# Minibinder mutations against a PEGA domain-containing protein

The target is a PEGA domain-containing protein from Candidatus Rokubacteria bacterium.

Target sequence: MSYVIVRFVEPREVYIDDQAQGSNLAASGKPRALFVGAGVHTFRLGGAADVDPPTQKLDVPERPILDPFSVAFHKC

Starting binder: SSPKEVAEMRAKVEDLLKGFTDRELRMVRNGIYSSSIERKFANFMKKYGKDLDAYLFKEVVYEVIREKLAALQ

The predicted pose of the binder on its target:
């Protein structure tokens, strides 16, 4: 089992393997933890096509909730 | 985070860690999770994870652990 945070400059819907996971940010404006299985997953963000890279295929390691795996996207 | 956000998170974390033994608290502090500990955190995440500030959660968990372990001295 693994926990992931998804970093981006603003709130966006997170898709993991084409399944909506909710926003990357909590109401506080800080990242929220997403629960995903360890292993290979494809990450992308919803909204405008202004995200670099547009998708990321990553081999997600096992990570506990207090030390989550970080995935970063940048606005282009 | 605002004082109100911190107080709300603290109440949730105190409930999560209620009944943890000293050994379990030290395990979490050291990043060591038994299946029992993992299940309690997973249940917490099912309840609160949709909008849980991950950074504030981490900070408050360690703060509450520190206080609980210090109270045993």
């Amino acid at each position: 089992m693994s926990y992931v945070i998804v970093r981006f400059v603003e709130p966006r819907e997170v898709y993991i393997d084409d399944q909506a996971q909710g926003s990357n940010l909590a109401a506080s404006g800080k990242p929220r933890a997403l629960f995903v299985g360890a292993g290979v997953h494809t990450f992308r963000l919803g909204g405008a096509a202004d995200v670099d890279p547009p998708t990321q295929k990553l081999d997600v390691p096992e990570r506990p909730i207090l030390d989550p795996f970080s995935v970063a996207f940048h606005k282009c | 985070s605002s004082p109100k956000e911190v107080a709300e998170m603290r109440a949730k974390v105190e409930d999560l860690l209620k009944g943890f033994t000293d050994r379990e608290l030290r395990m979490v502090r050291n990043g060591i999770y038994s299946s029992s500990i993992e299940r309690k955190f997973a249940n917490f995440m099912k309840k609160y994870g949709k909008d849980l500030d991950a950074y504030l959660f981490k900070e408050v968990v360690y703060e509450v652990i520190r206080e609980k372990l210090a109270a045993l001295q």

All structures and binding effects here are computed, not measured.

## Binder helix 4 and the loop before it

Grafting L52->A and F57->Y onto the starting design greatly loosens its predicted grip. Beforehand, loop residue L52 only grazes the target, while F57 on helix 4 rests against target I65 and L66. The candidate has no reliable bound model. A hydroxyl may suit that greasy pair poorly, but either mutation could be responsible.

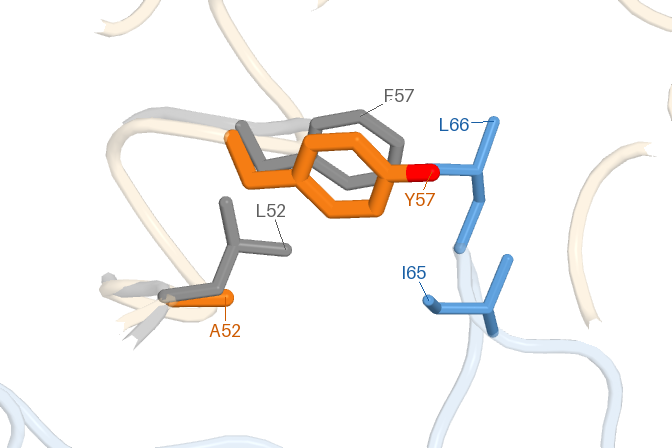
F57->Y and L52->A with target I65 and L66; old side chains are gray, new ones orange and target residues blue. Only one of the repeated predictions is pictured each time, with dashes for its possible hydrogen bonds; the description keeps to bonds found in a majority of the models.

Together, M45->I, A54->T and Y55->E leave the modelled hold far looser, with no dependable pose. Originally, M45 on helix 3 meets target Y3 and I65, A54 shares a backbone hydrogen bond with target P31, and Y55 covers target I5 and P31. Branching or added charge may disturb this largely nonpolar fit.

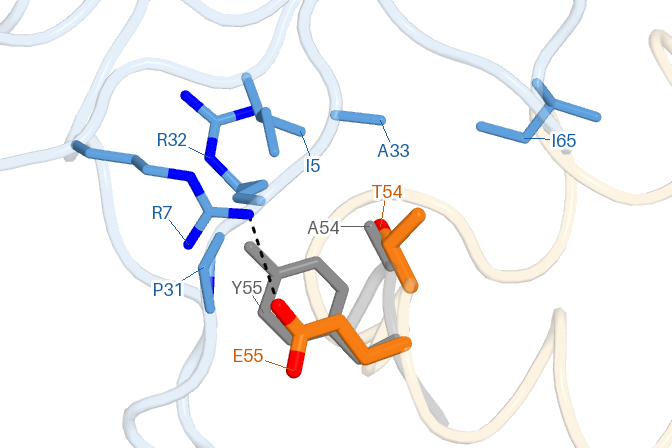
A54->T and Y55->E near target I5, R7, P31, R32 and A33.

D53->W with A54->L is expected to weaken binding severely. Binder D53 had hydrogen-bonded to target S28 and leaned on K30, with binder A54 tucked against target R32 and A33. The candidate cannot be placed with confidence, perhaps because of the added bulk or the missing carboxylate.

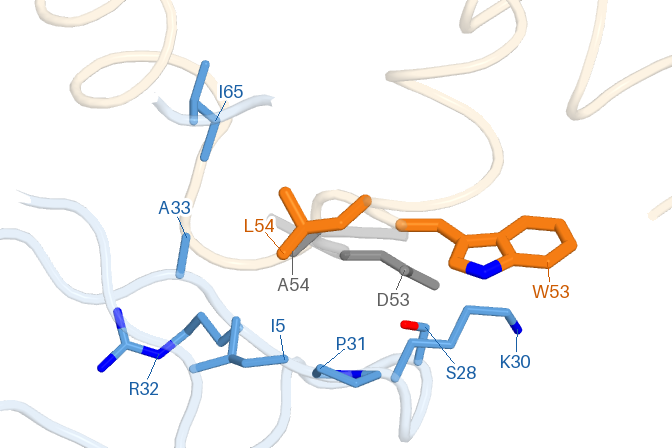
A54->L and D53->W near target S28, K30, P31, R32 and A33.

Against the target, the E59->R form is predicted to perform better than the starting design, and it becomes the current lead. Neither side chain at this helix 4 position holds a target contact, and binder M45 slips off target Y3. The contacts do not explain the gain.

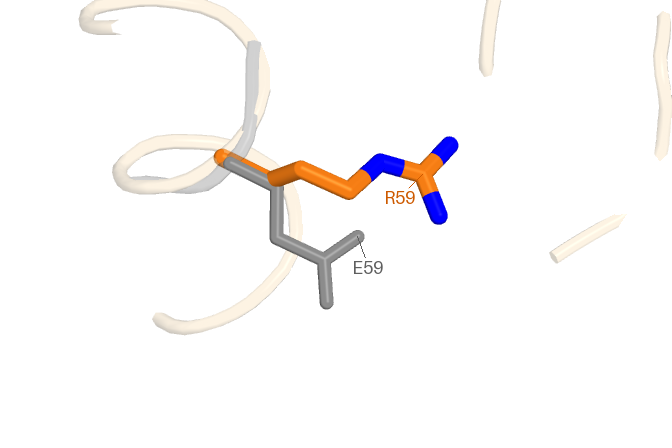
E59->R, with no target residue close enough to draw.

Adding K50->R, F57->L and V64->L improves the computed grip, and all three are carried forward. L57 keeps the packing against target I65 and L66, R50 gives up a backbone hydrogen bond to target R32, and binder position 64 still has no lasting contact. Binder L52 gains a backbone pairing with target A33 and binder M45 regains target Y3, while binder K58 loses its hydrogen bond to target L66. No single mutation can be credited.

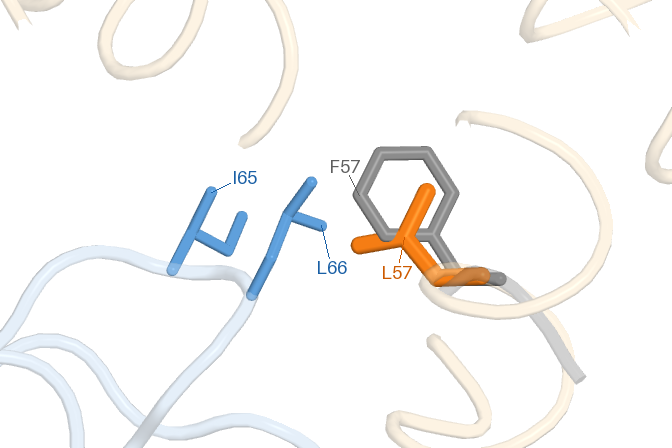
F57->L beside target I65 and L66.

K58->M leaves the predicted hold far looser than the current lead's. On helix 4, methionine keeps lysine's contact with target L66 and adds P68. Although other packing also appears, binder D51, D53 and Y55 lose contacts with target A26, S28 and K30, respectively. Those losses, including the S28 hydrogen bond, may outweigh the gains.

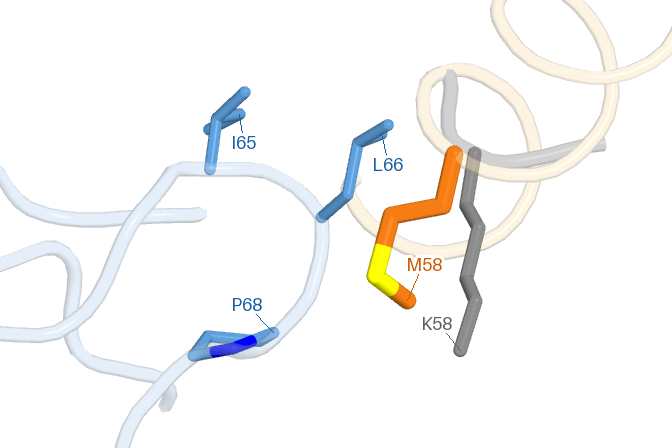
K58->M near target I65, L66 and P68.

## Binder helix 3 and the patch around target I65

The combination of R10->K, M45->I and R50->K is expected to weaken binding sharply. Position 10 on helix 1 has no lasting target contact either way, and K50 restores the backbone hydrogen bond to target R32. I45 touches target Y3 and I65 but loses methionine's contact with A33, so its shorter reach may contribute.

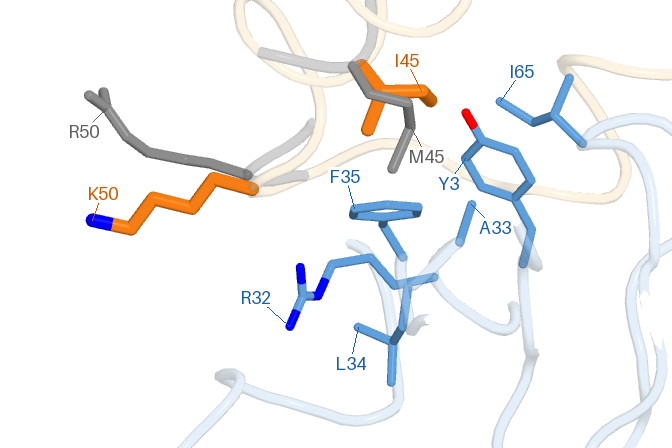
M45->I and R50->K near target Y3, R32, A33 and I65.

The form with M45->F and V61->N performs better in the model and becomes the current lead. F45 retains target Y3, A33 and I65 and adds L34 and F35, while N61 on helix 4 touches target L66 as valine did. Binder F41 gains target L66 as binder K58 leaves it, and binder L52 settles against target A33. The broad ring plausibly covers this hydrophobic patch better, though its effect is not isolated.

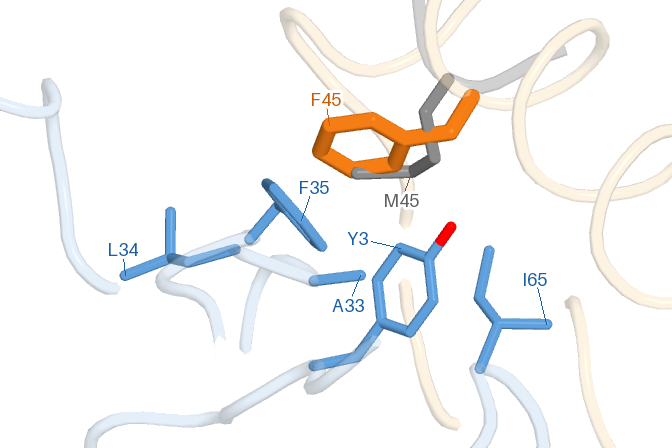
M45->F among target Y3, A33, L34, F35 and I65.

Grafting F41->H onto the current lead greatly loosens its predicted grip. F41 lies against target I65 and L66, and with histidine no trustworthy pose emerges. These aliphatic residues probably need a less polar partner.

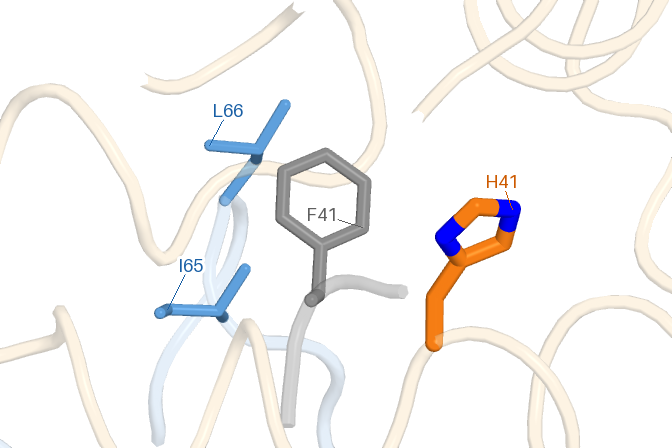
F41->H, laid onto the earlier design's pose, beside target I65 and L66.

## Along the target loop from A26 to P31

D51->N leaves the modelled hold about as it was, and D51 stays. In the binder's loop, both residues contact target A26 and A27 and hydrogen-bond to the A27 backbone, suggesting that the charge is dispensable.

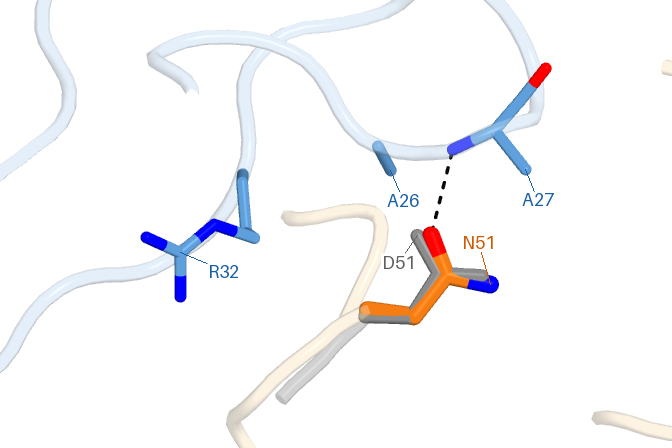
D51->N near target A26, A27 and R32.

Y55->N is expected to weaken binding greatly. Tyrosine spans target I5, K30 and P31, whereas asparagine only brushes P31. The small amide apparently cannot replace the ring's packing surface.

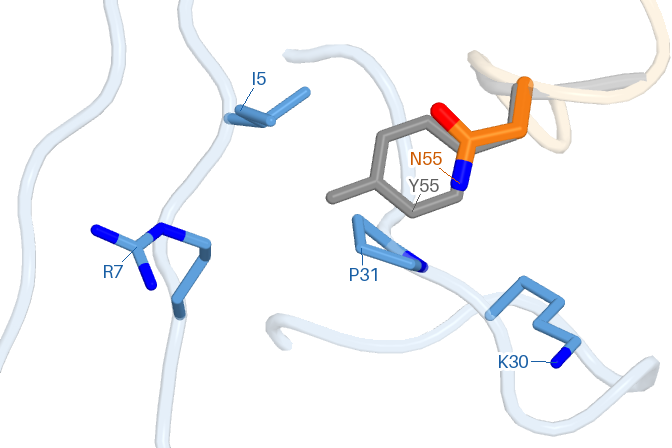
Y55->N near target I5, R7, K30 and P31.

The form with F45->I, Y55->D and L57->F is computed to perform far worse than the current lead. I45 gives up target A33, L34 and F35, while F57 still meets target I65 and L66. D55 trades tyrosine's packing for a salt bridge with target R7, which seemingly cannot offset the combined losses.

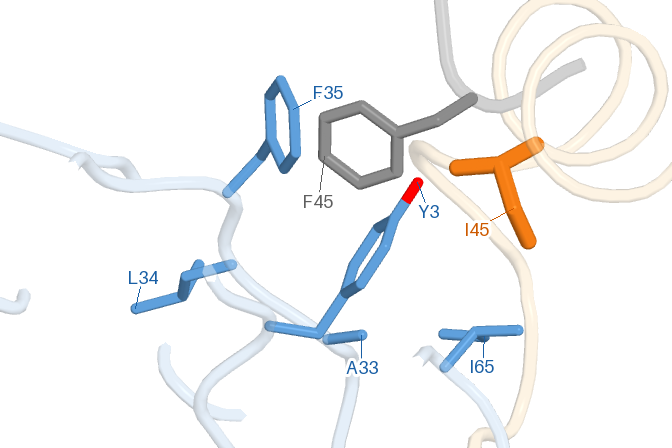
F45->I among target Y3, A33, L34, F35 and I65.

Introducing Y55->D alone loosens the predicted grip. Aspartate loses target I5, scarcely reaches K30 and P31, and this time forms no salt bridge. The penalty is milder than with asparagine, but again points to lost ring packing.

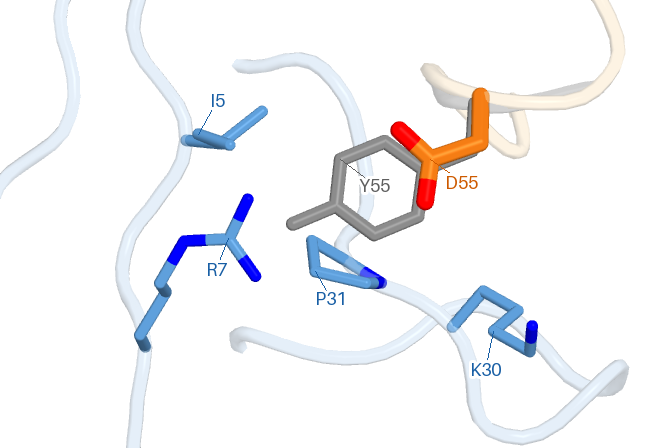
Y55->D near target I5, R7, K30 and P31.

D53->Y leaves the computed hold far looser, with no credible bound arrangement. Aspartate hydrogen-bonds to target S28 and lies against K30, where its negative charge may help. As with the earlier tryptophan, a large aromatic seems ill suited to this polar spot.

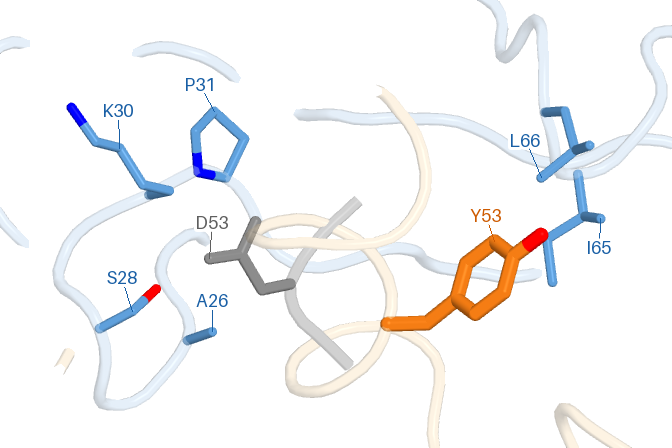
D53->Y, laid onto the earlier design's pose, near target A26, S28, K30 and P31.

## Around target P64 and P68

E38->F is expected to weaken binding. On helix 3, phenylalanine sits against target P64, which glutamate hardly reaches, and the backbone hydrogen bond to target R32 moves from binder G49 to R50. These changes do not clearly explain the decline.

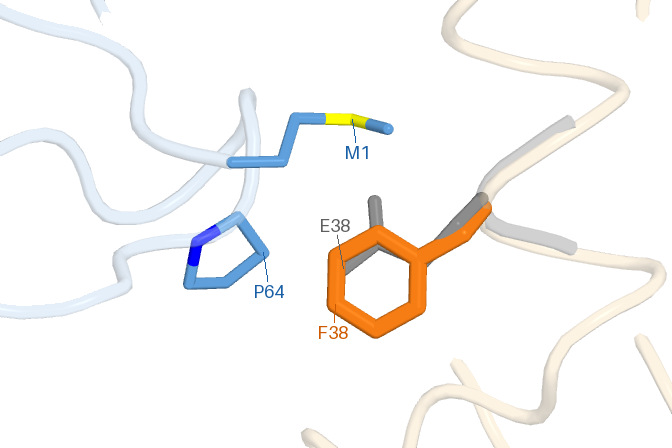
E38->F near target M1 and P64.

The form with E38->A, R50->K and A54->F is predicted to perform far worse than the current lead. A38 loses the faint touch on target P64, and K50, like arginine, only skims target R32. F54 keeps the backbone bond to target P31 and reaches I5, L66 and P68, but it and binder L52 both lose target A33. The ring may be prying the neighboring backbones apart.

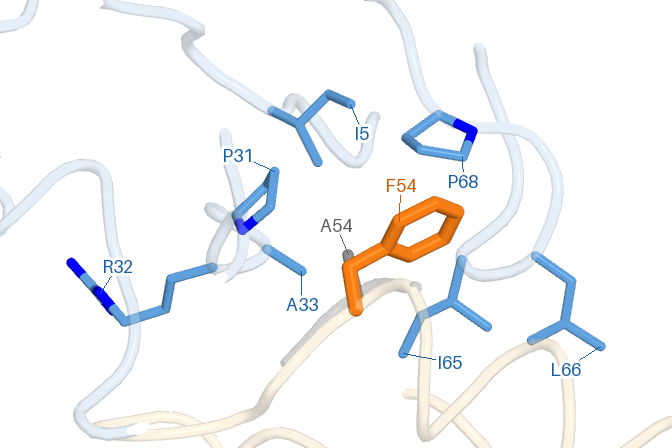
A54->F near target I5, P31, A33, L66 and P68.

## The whole interface

The best design carries M45->F, K50->R, F57->L, E59->R, V61->N and V64->L. It is predicted to bind far better than the start, with a confidently modelled interface.

Final binder: SSPKEVAEMRAKVEDLLKGFTDRELRMVRNGIYSSSIERKFANFFKKYGRDLDAYLLKRVNYELIREKLAALQ

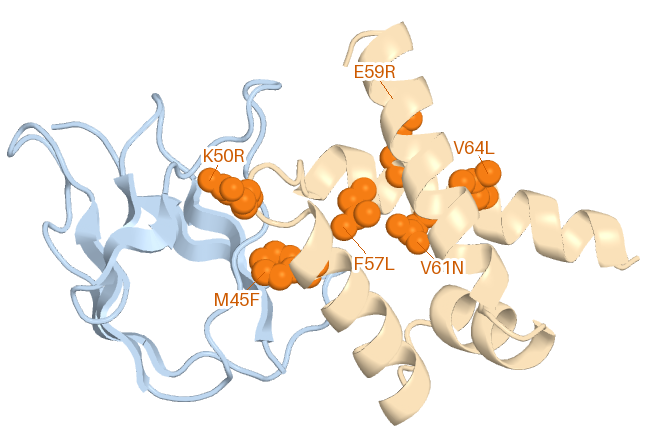
The final complex, with the target pale blue, the binder pale orange and side chains that differ from the start as orange spheres.

The predictions favor hydrophobic cover from binder F41 and L57 over target I65 and L66, binder F45 across target Y3, A33 to F35 and I65, and binder Y55 over target I5, K30 and P31. Single mutations support the rings at 41 and 55, while support for F45 and L57 comes only from combinations.

They also favor a close fit along the target loop: aspartate or asparagine at binder 51, aspartate at 53, and probably a small residue at 54, with binder G49, L52 and A54 making backbone hydrogen bonds to target R32, A33 and P31.

In the binder, they disfavor histidine at 41, tyrosine at 53, short polar residues at 55 and, less certainly, isoleucine at 45. Extra hydrophobic contact is not sufficient: phenylalanine at 38 and methionine at 58 each add some, yet weaken predicted binding.